Reshaping a two-helix minibinder against nucleoid-associated protein A2Z34_04375

The starting design was a 73-residue minibinder that laid two helices against the bacterial nucleoid-associated protein A2Z34_04375. All structures and outcomes here are computer predictions, with nothing measured.

Target sequence: MPNYGGLDMQKLMKQAQDIQKKAAEMQESLKEIVVETTSGGGMVTVKISGAEEIVDIKIDKQVIDPEDKAMLEELIIAAVNEAIKKAKKVAEKEMAKVTGGIKLPGM

Starting design: SDEEEEERLERIIFIFILLYQAFKLLIRVIRRRRRRRGEGEEEEEEDAREVRRDLFIARVFIRVAMKLLERLQ

Co-folded model of the target and the binder:
Amino acid sequence: MPNYGGLDMQKLMKQAQDIQKKAAEMQESLKEIVVETTSGGGMVTVKISGAEEIVDIKIDKQVIDPEDKAMLEELIIAAVNEAIKKAKKVAEKEMAKVTGGIKLPGM
Amino acid sequence: SDEEEEERLERIIFIFILLYQAFKLLIRVIRRRRRRRGEGEEEEEEDAREVRRDLFIARVFIRVAMKLLERLQ
Repeated sequence: MPNYGGLDMQKLMKQAQDIQKKAAEMQESLKEIVVETTSGGGMVTVKISGAEEIVDIKIDKQVIDPEDKAMLEELIIAAVNEAIKKAKKVAEKEMAKVTGGIKLPGM
Repeated sequence: SDEEEEERLERIIFIFILLYQAFKLLIRVIRRRRRRRGEGEEEEEEDAREVRRDLFIARVFIRVAMKLLERLQ
């Protein structure tokens, strides 16, 4: 039976399924990668996963002051914003590994 | 040459396949967002995790498709 240009839809669909499997596996591994940020010289510490889930917040008693809650709010915002940036960097690094290792049809 | 044209066609078709897979995942995400909020906190949290998974996979499909598209130019 003639093969029109070597086009094999089953092969292409399998390659797409392999990509999906690798992406799903990477998403699961991102949940296990945890990074840490601090603000105020360690007064607020935030731990976040590569899946952008915050898993822990630690606040030093020195910044828990009812008469200066604005400083605490600023430190939390700074640590959380940096945590989100780090989590995105981790996810981008992992995604680059998957997309760079994917076998492309027709090379 | 004919071999180069066949490889180009195969890439174009694969790009469409990848984008179609991403589209199917996005539709599934939309359907999950239609769920009622009152179904309980554990079911809502599981749905949110599945939405994140689907969006991540769709993003990978799109990135690979864009990589293939750049090589066509």

On the binder's first helix, Ile13, Phe14, Ile17 and Leu18 covered the target from Leu7 to Ile19. On the second, Phe56, Ile57, Val60 and Phe61 continued along the target helix and reached its Met95, while Leu68 and Arg71 met its C-terminal tail. Binder Arg52 and Arg63 formed salt bridges with target Glu53 and Glu92. Below, target residues are marked as such, and all others are the binder's.

The first variant changed Phe14 to Pro, Leu18 to Phe, Arg52 to Pro and Ile57 to Asn. Predicted binding was much weaker, and no reliable complex emerged. Proline probably disrupted both helices, while polar asparagine suited the spot beside target Ala23 and Ala24 poorly.

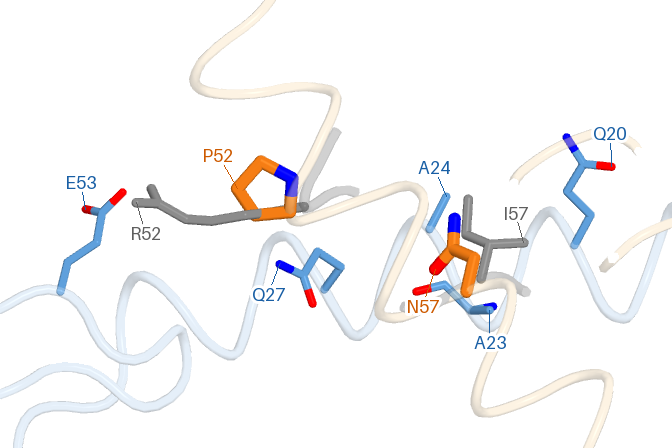
Ile57 to Asn and Arg52 to Pro, overlaid on the earlier pose near target Ala23, Ala24 and Glu53, with old side chains gray, new ones orange and target residues blue. Here and below, any dashes link polar atoms that lie close in one sampled model; only those that persist from model to model count as bonds in the text.

Changing Glu7 to Lys, Phe14 to Leu, Arg52 to Gly and Arg53 to Gln left predicted binding about level, so the start remained the working design. Leucine kept only target Pro105 from the ring's broad footprint, and the bridge to target Glu53 vanished. New contacts, including Leu18 against target Ile19, may have compensated.

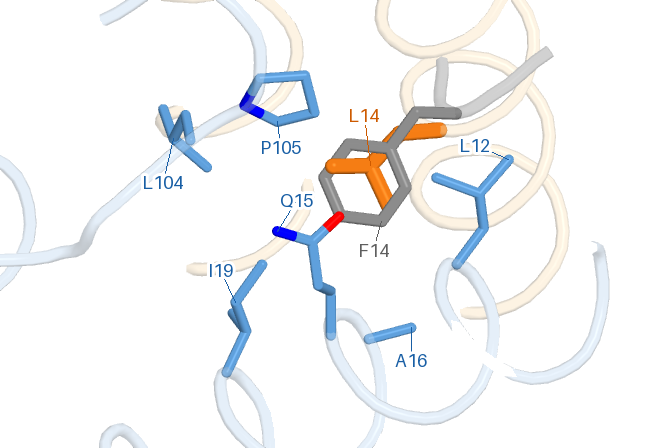
Phe14 to Leu among target Leu12, Gln15, Ile19 and Pro105.

Arg11 to Ala, Phe14 to Met, Ile17 to Leu and Val64 to Ala together had no clear predicted effect. Flexible methionine retained target Leu12, Gln15 and Pro105, but Leu17 and Ala64 only grazed the target. Fresh contacts from Lys67 and Leu68 to the target's tail perhaps offset this.

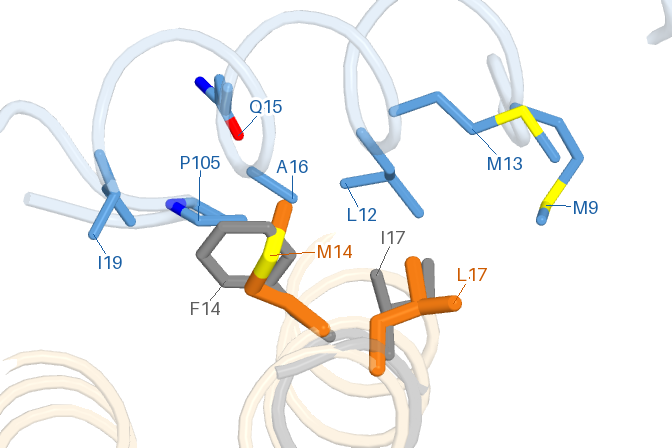
Phe14 to Met and Ile17 to Leu near target Leu12, Met13 and Gln15.

With Glu7 to Tyr, Arg63 to Ile, Leu68 to Phe and Arg71 to Tyr, the design performed much the same in silico. Ile63 gave up the bridge to target Glu92, while the rings at 68 and 71 added target Pro105 and Leu104, respectively. The extra nonpolar contact brought no net gain.

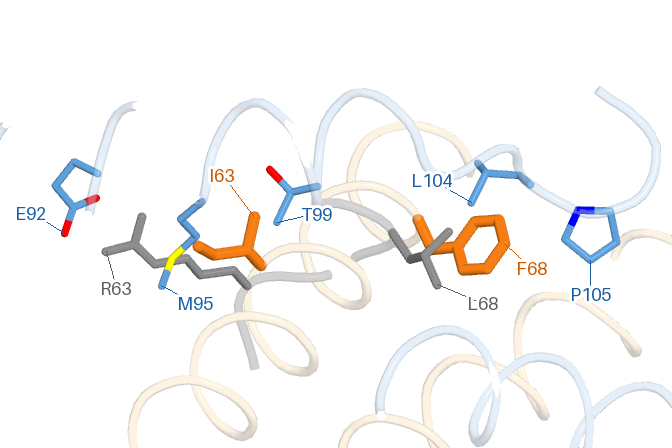
Arg63 to Ile and Leu68 to Phe with target Glu92, Met95, Leu104 and Pro105.

Next came Glu7 to Thr, Ile13 to Val and Phe14 to Leu, and the modelled interface improved. Thr7 settled against target Pro105, Val13 kept isoleucine's partners, and Arg11 gained a hydrogen bond to the backbone of target Pro105. Leu18 and Val64 both reached target Ile19. Smaller side chains may have let the helix seat better, although Leu14 had appeared earlier without benefit. This became the working design.

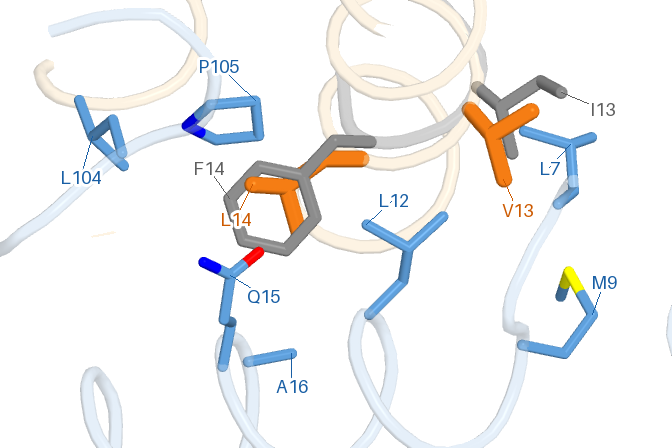
Phe14 to Leu and Ile13 to Val near target Leu7, Met9, Leu12 and Pro105.

A variant with Leu9 to Ala, Ile17 to Phe and Arg63 to Gln was far less likely to bind, by the model. Ala9 loosened its hold on target Leu7, Phe17 traded target Leu12 for Ala16, and Gln63 lost target Glu92 and Thr99. Contact thinned on both helices, and no single cause stood out.

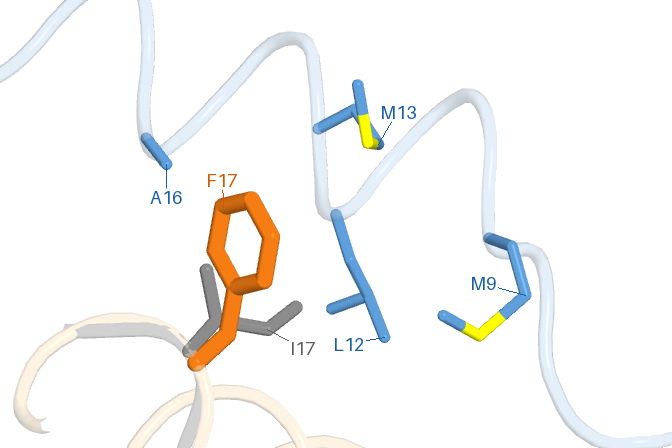
Ile17 to Phe beside target Met9, Leu12, Met13 and Ala16.

Val13 to Ile, Arg53 to Gln, Arg63 to Leu and Leu68 to Tyr had a strongly negative predicted effect. Leu63 could not bridge to target Glu92. Tyr68 reached target Pro105, while Glu10's contact and Arg11's hydrogen bond with that proline disappeared, suggesting that the bulky ring shifted the tail.

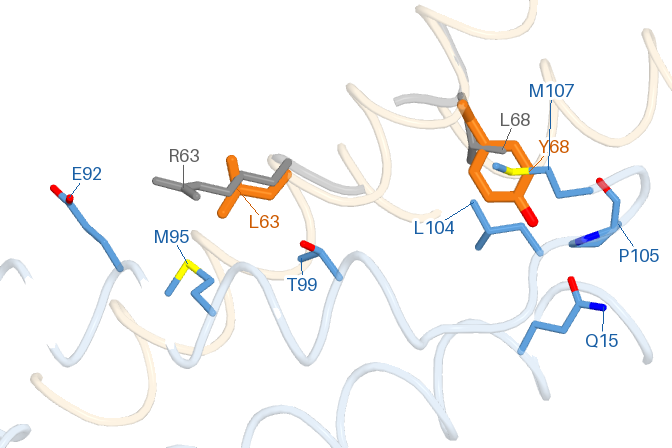
Leu68 to Tyr and Arg63 to Leu with target Glu92, Met95, Leu104 and Pro105.

After Gln21 to Arg, Arg59 to Gln, Arg63 to Gln and Arg71 to Leu, predicted binding was stronger. Gln21 had made no lasting contact, whereas the longer arginine lay against target Ala16 and hydrogen-bonded to target Gln20. Both new glutamines stayed on target Met95, and Leu71 offered a nonpolar partner to target Met107. The bridge to target Glu92 was dispensable in this combination. All four changes entered the working design.

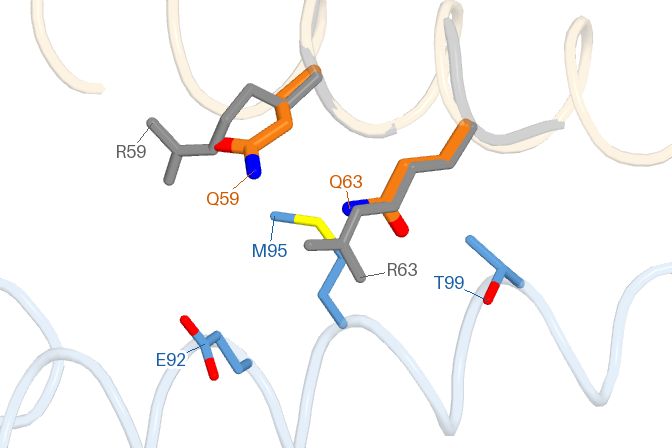
Arg63 to Gln and Arg59 to Gln near target Glu92, Met95 and Thr99.

The variant carrying Glu6 to Ala, Arg11 to Glu, Leu14 to Met and Arg21 to Gln underperformed in silico. Glutamate cannot donate arginine's hydrogen bond to the backbone of target Pro105, and Gln21 merely brushed target Gln20. Thr7 and Met14 also left that proline, so the first helix probably held the tail less securely.

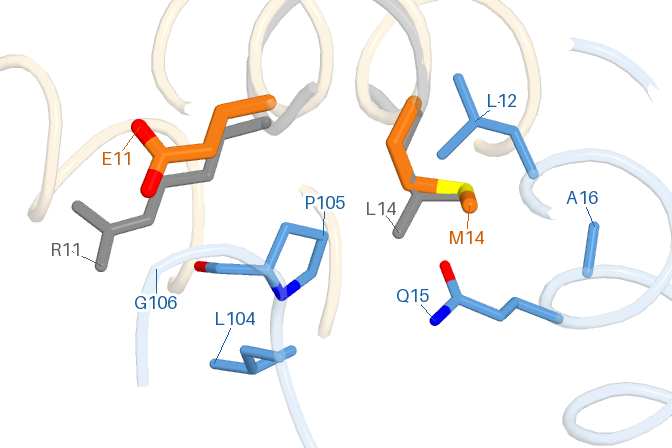
Leu14 to Met and Arg11 to Glu near target Leu12, Gln15 and Pro105.

On changing Glu6 to Arg, Arg11 to Leu and Lys67 to Ile, the modelled interface deteriorated sharply. Position 6 remained peripheral, but the nonpolar replacements removed hydrogen bonds to the target backbone at Pro105 and Thr99. Shorter Ile67 also drew away from target Leu104 and Met107. Lysine seemed to supply useful reach as well as a donor.

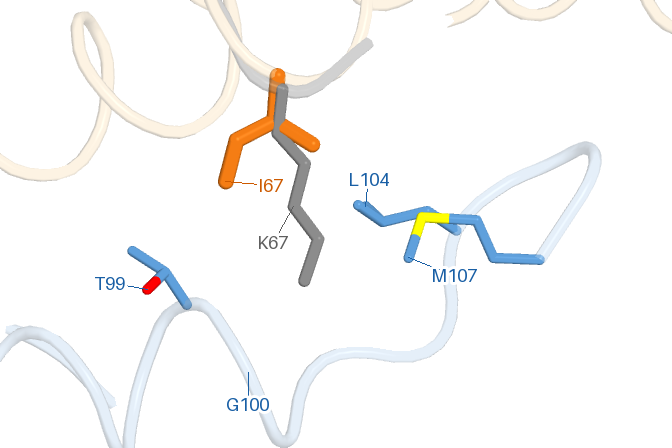
Lys67 to Ile facing target Thr99, Gly100, Leu104 and Met107.

Arg11 to Leu, Leu14 to Ala, Phe56 to Leu and Leu71 to Met made predicted binding much weaker, leaving the binder without a dependable placement. Phe56 had spanned target Ala23, Met26, Gln27, Leu30 and Met95, a hollow that leucine would probably underfill. Shrinking Leu14 and removing Arg11's donor may have compounded the loss.

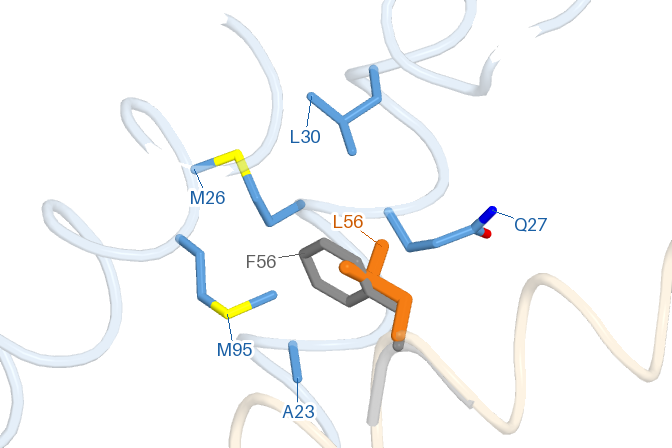
Phe56 to Leu, overlaid on the earlier pose among target Ala23, Met26, Leu30 and Met95.

The predicted effect of Glu10 to Met, Leu14 to Arg, Ile17 to Ala and Phe61 to Asn was severely negative, again with no trustworthy complex. Ile17 had covered target Leu12 and Met13, and Phe61 target Ile19. Removing that nonpolar bulk while introducing a charge at 14 plausibly undermined the hydrophobic center.

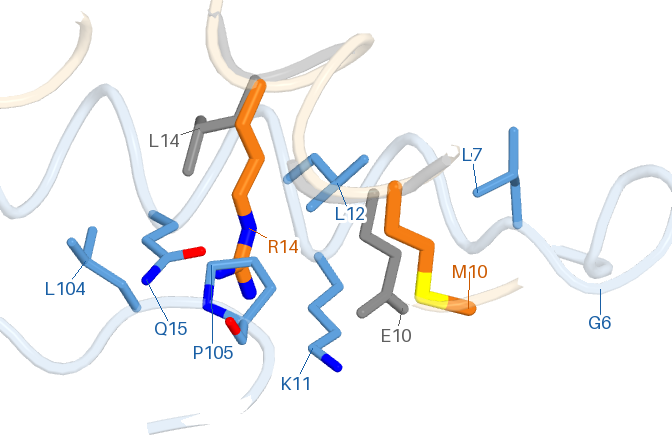
Leu14 to Arg and Glu10 to Met, overlaid on the earlier pose near target Lys11, Leu12 and Pro105.

Glu10 to Met, Lys67 to Glu and Leu71 to Met gave weaker predicted binding. Met10 lost glutamate's salt bridge with target Lys11 and its contact with target Leu12. Glu67 hydrogen-bonded to target Thr99, but lysine's backbone bond and tail contacts were gone. Met71's added contact with target Leu104 apparently fell short of replacing them.

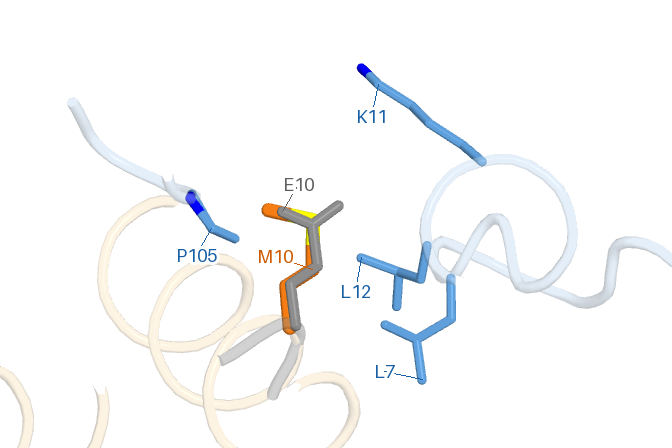
Glu10 to Met beside target Leu7, Lys11, Leu12 and Pro105.

By the model, Arg11 to Leu, Gln59 to Arg and Phe61 to Leu made the design less likely to bind. Leu61 preserved contact with target Ile19 and Gln20. The likelier costs were the missing hydrogen bond to target Pro105 and Arg59's drift away from target Met95.

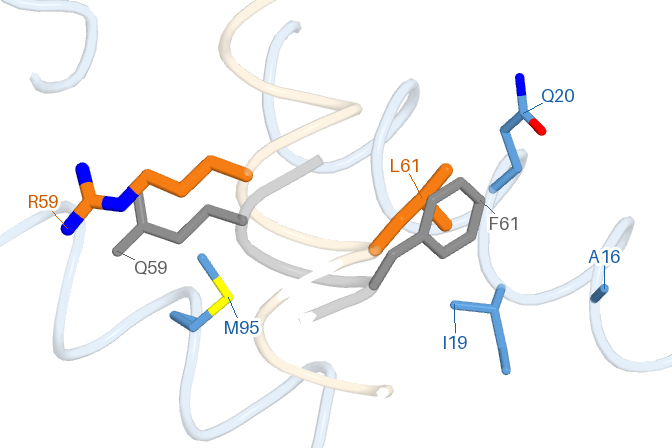
Phe61 to Leu and Gln59 to Arg near target Ile19, Gln20 and Met95.

Combining Leu9 to Ala, Ile17 to Phe and Phe61 to Leu left the modelled interface about as good as before, and the variant was not adopted. This time Ala9 met target Leu7, and Phe17 kept target Leu12 while adding Met9. The same pair had accompanied a steep decline earlier, so its fit seems to depend on the surrounding residues. Glu10's salt bridge disappeared without a net penalty.

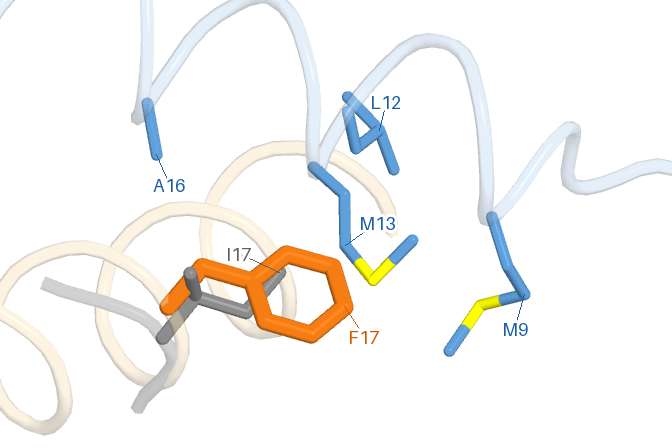
Ile17 to Phe with target Met9, Leu12, Met13 and Ala16.

With Glu6 to Ser, Thr7 to Glu, Arg53 to His and Leu71 to Tyr, predicted binding weakened. His53 gained a hydrogen bond to target Gln27, and Tyr71 stayed on target Met107. Glu7 moved from target Pro105 to Gly106, possibly loosening the tail, but the contacts explain this result only partly.

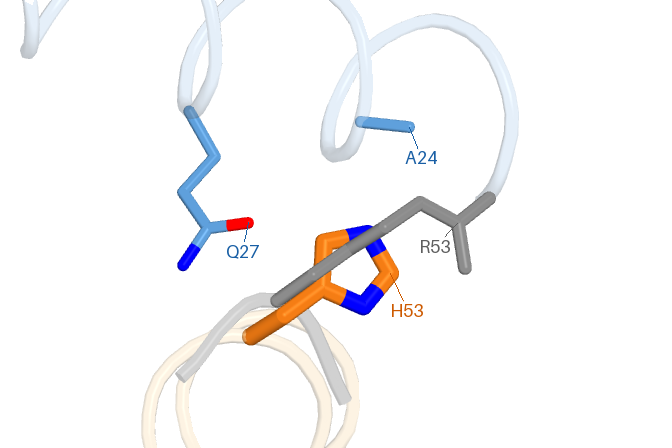
Arg53 to His beside target Ala24 and Gln27.

Leu18 to Phe, Arg21 to Met, Val60 to Asn and Lys67 to Arg underperformed by a wide margin in silico. Most contacts survived, including the backbone bond from position 67, but Met21 could not hydrogen-bond to target Gln20. Asn60 placed an amide between nonpolar target Ala23 and Met95, where it would probably shed water without finding polar partners.

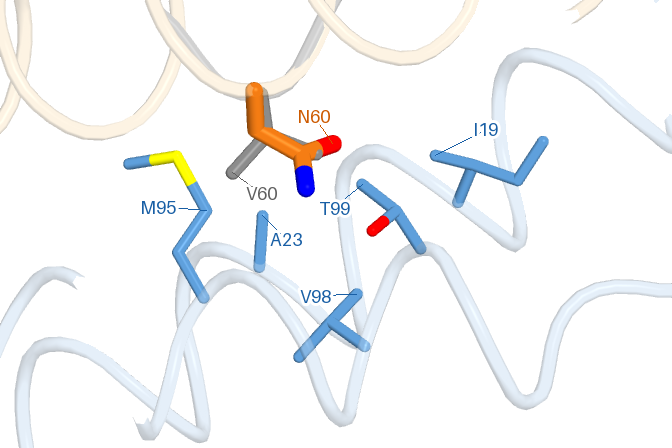
Val60 to Asn among target Ile19, Ala23, Met95 and Val98.

A variant with Arg11 to Trp, Phe56 to Tyr, Val64 to Asp and Leu71 to Ile had far weaker predicted binding and no credible bound arrangement. Aspartate would put a charge against target Ile19, and tyrosine a hydroxyl into the largely nonpolar hollow by target Met26 and Leu30. Either could be costly, as could losing Arg11.

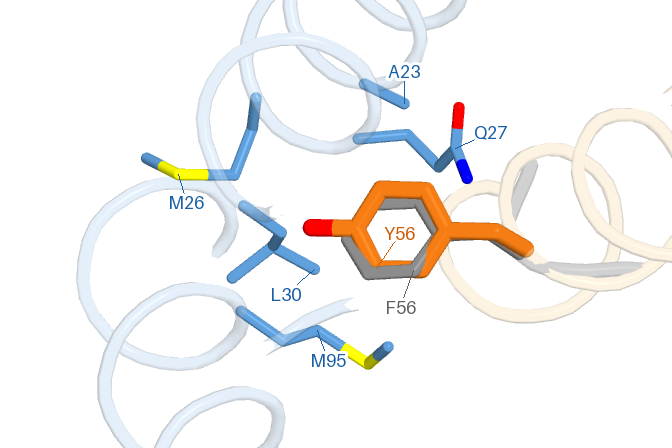
Phe56 to Tyr, overlaid on the earlier pose among target Met26, Gln27, Leu30 and Met95.

The best design overall carried Thr7, Val13, Leu14, Arg21, Gln59, Gln63 and Leu71. It outperformed the start in silico, and its interface was modelled with confidence.

Final design: SDEEEETRLERIVLIFILLYRAFKLLIRVIRRRRRRRGEGEEEEEEDAREVRRDLFIAQVFIQVAMKLLELLQ

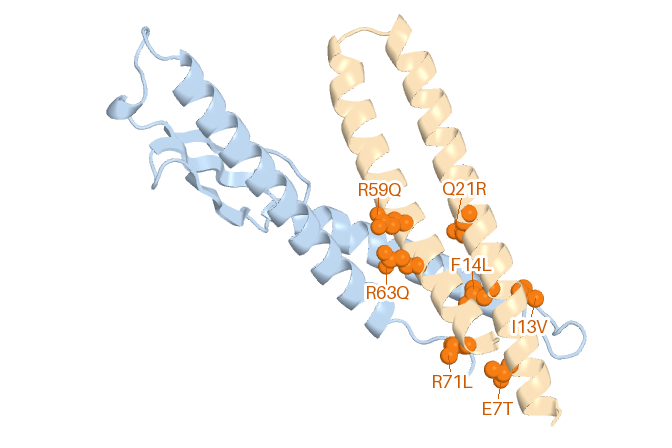
The final complex, with the target pale blue, the binder pale orange and side chains that differ from the start as orange spheres.

For this target, the predictions favor a continuous nonpolar face. Val13, Leu14, Ile17 and Leu18 cover the target from Met9 to Ile19, and Phe56, Ile57, Val60, Phe61 and Val64 extend that cover toward target Leu30 and Met95. Positions 14, 17 and 61 accepted other sizable hydrophobic residues in some combinations, whereas both variants replacing Phe56 fared badly.

At the rim, the predictions favor long hydrogen-bond donors: Arg11 and Lys67 for the target backbone at Pro105 and Thr99, and Arg21 for target Gln20. Thr7, Leu68 and Leu71 suit the target's tail, and neutral glutamines suffice beside target Met95. Salt bridges appeared more negotiable. The model argues against helical prolines, polar or charged groups at 57, 60 and 64, and stripping donors from the rim. Because changes always came in groups, each of these preferences remains an inference.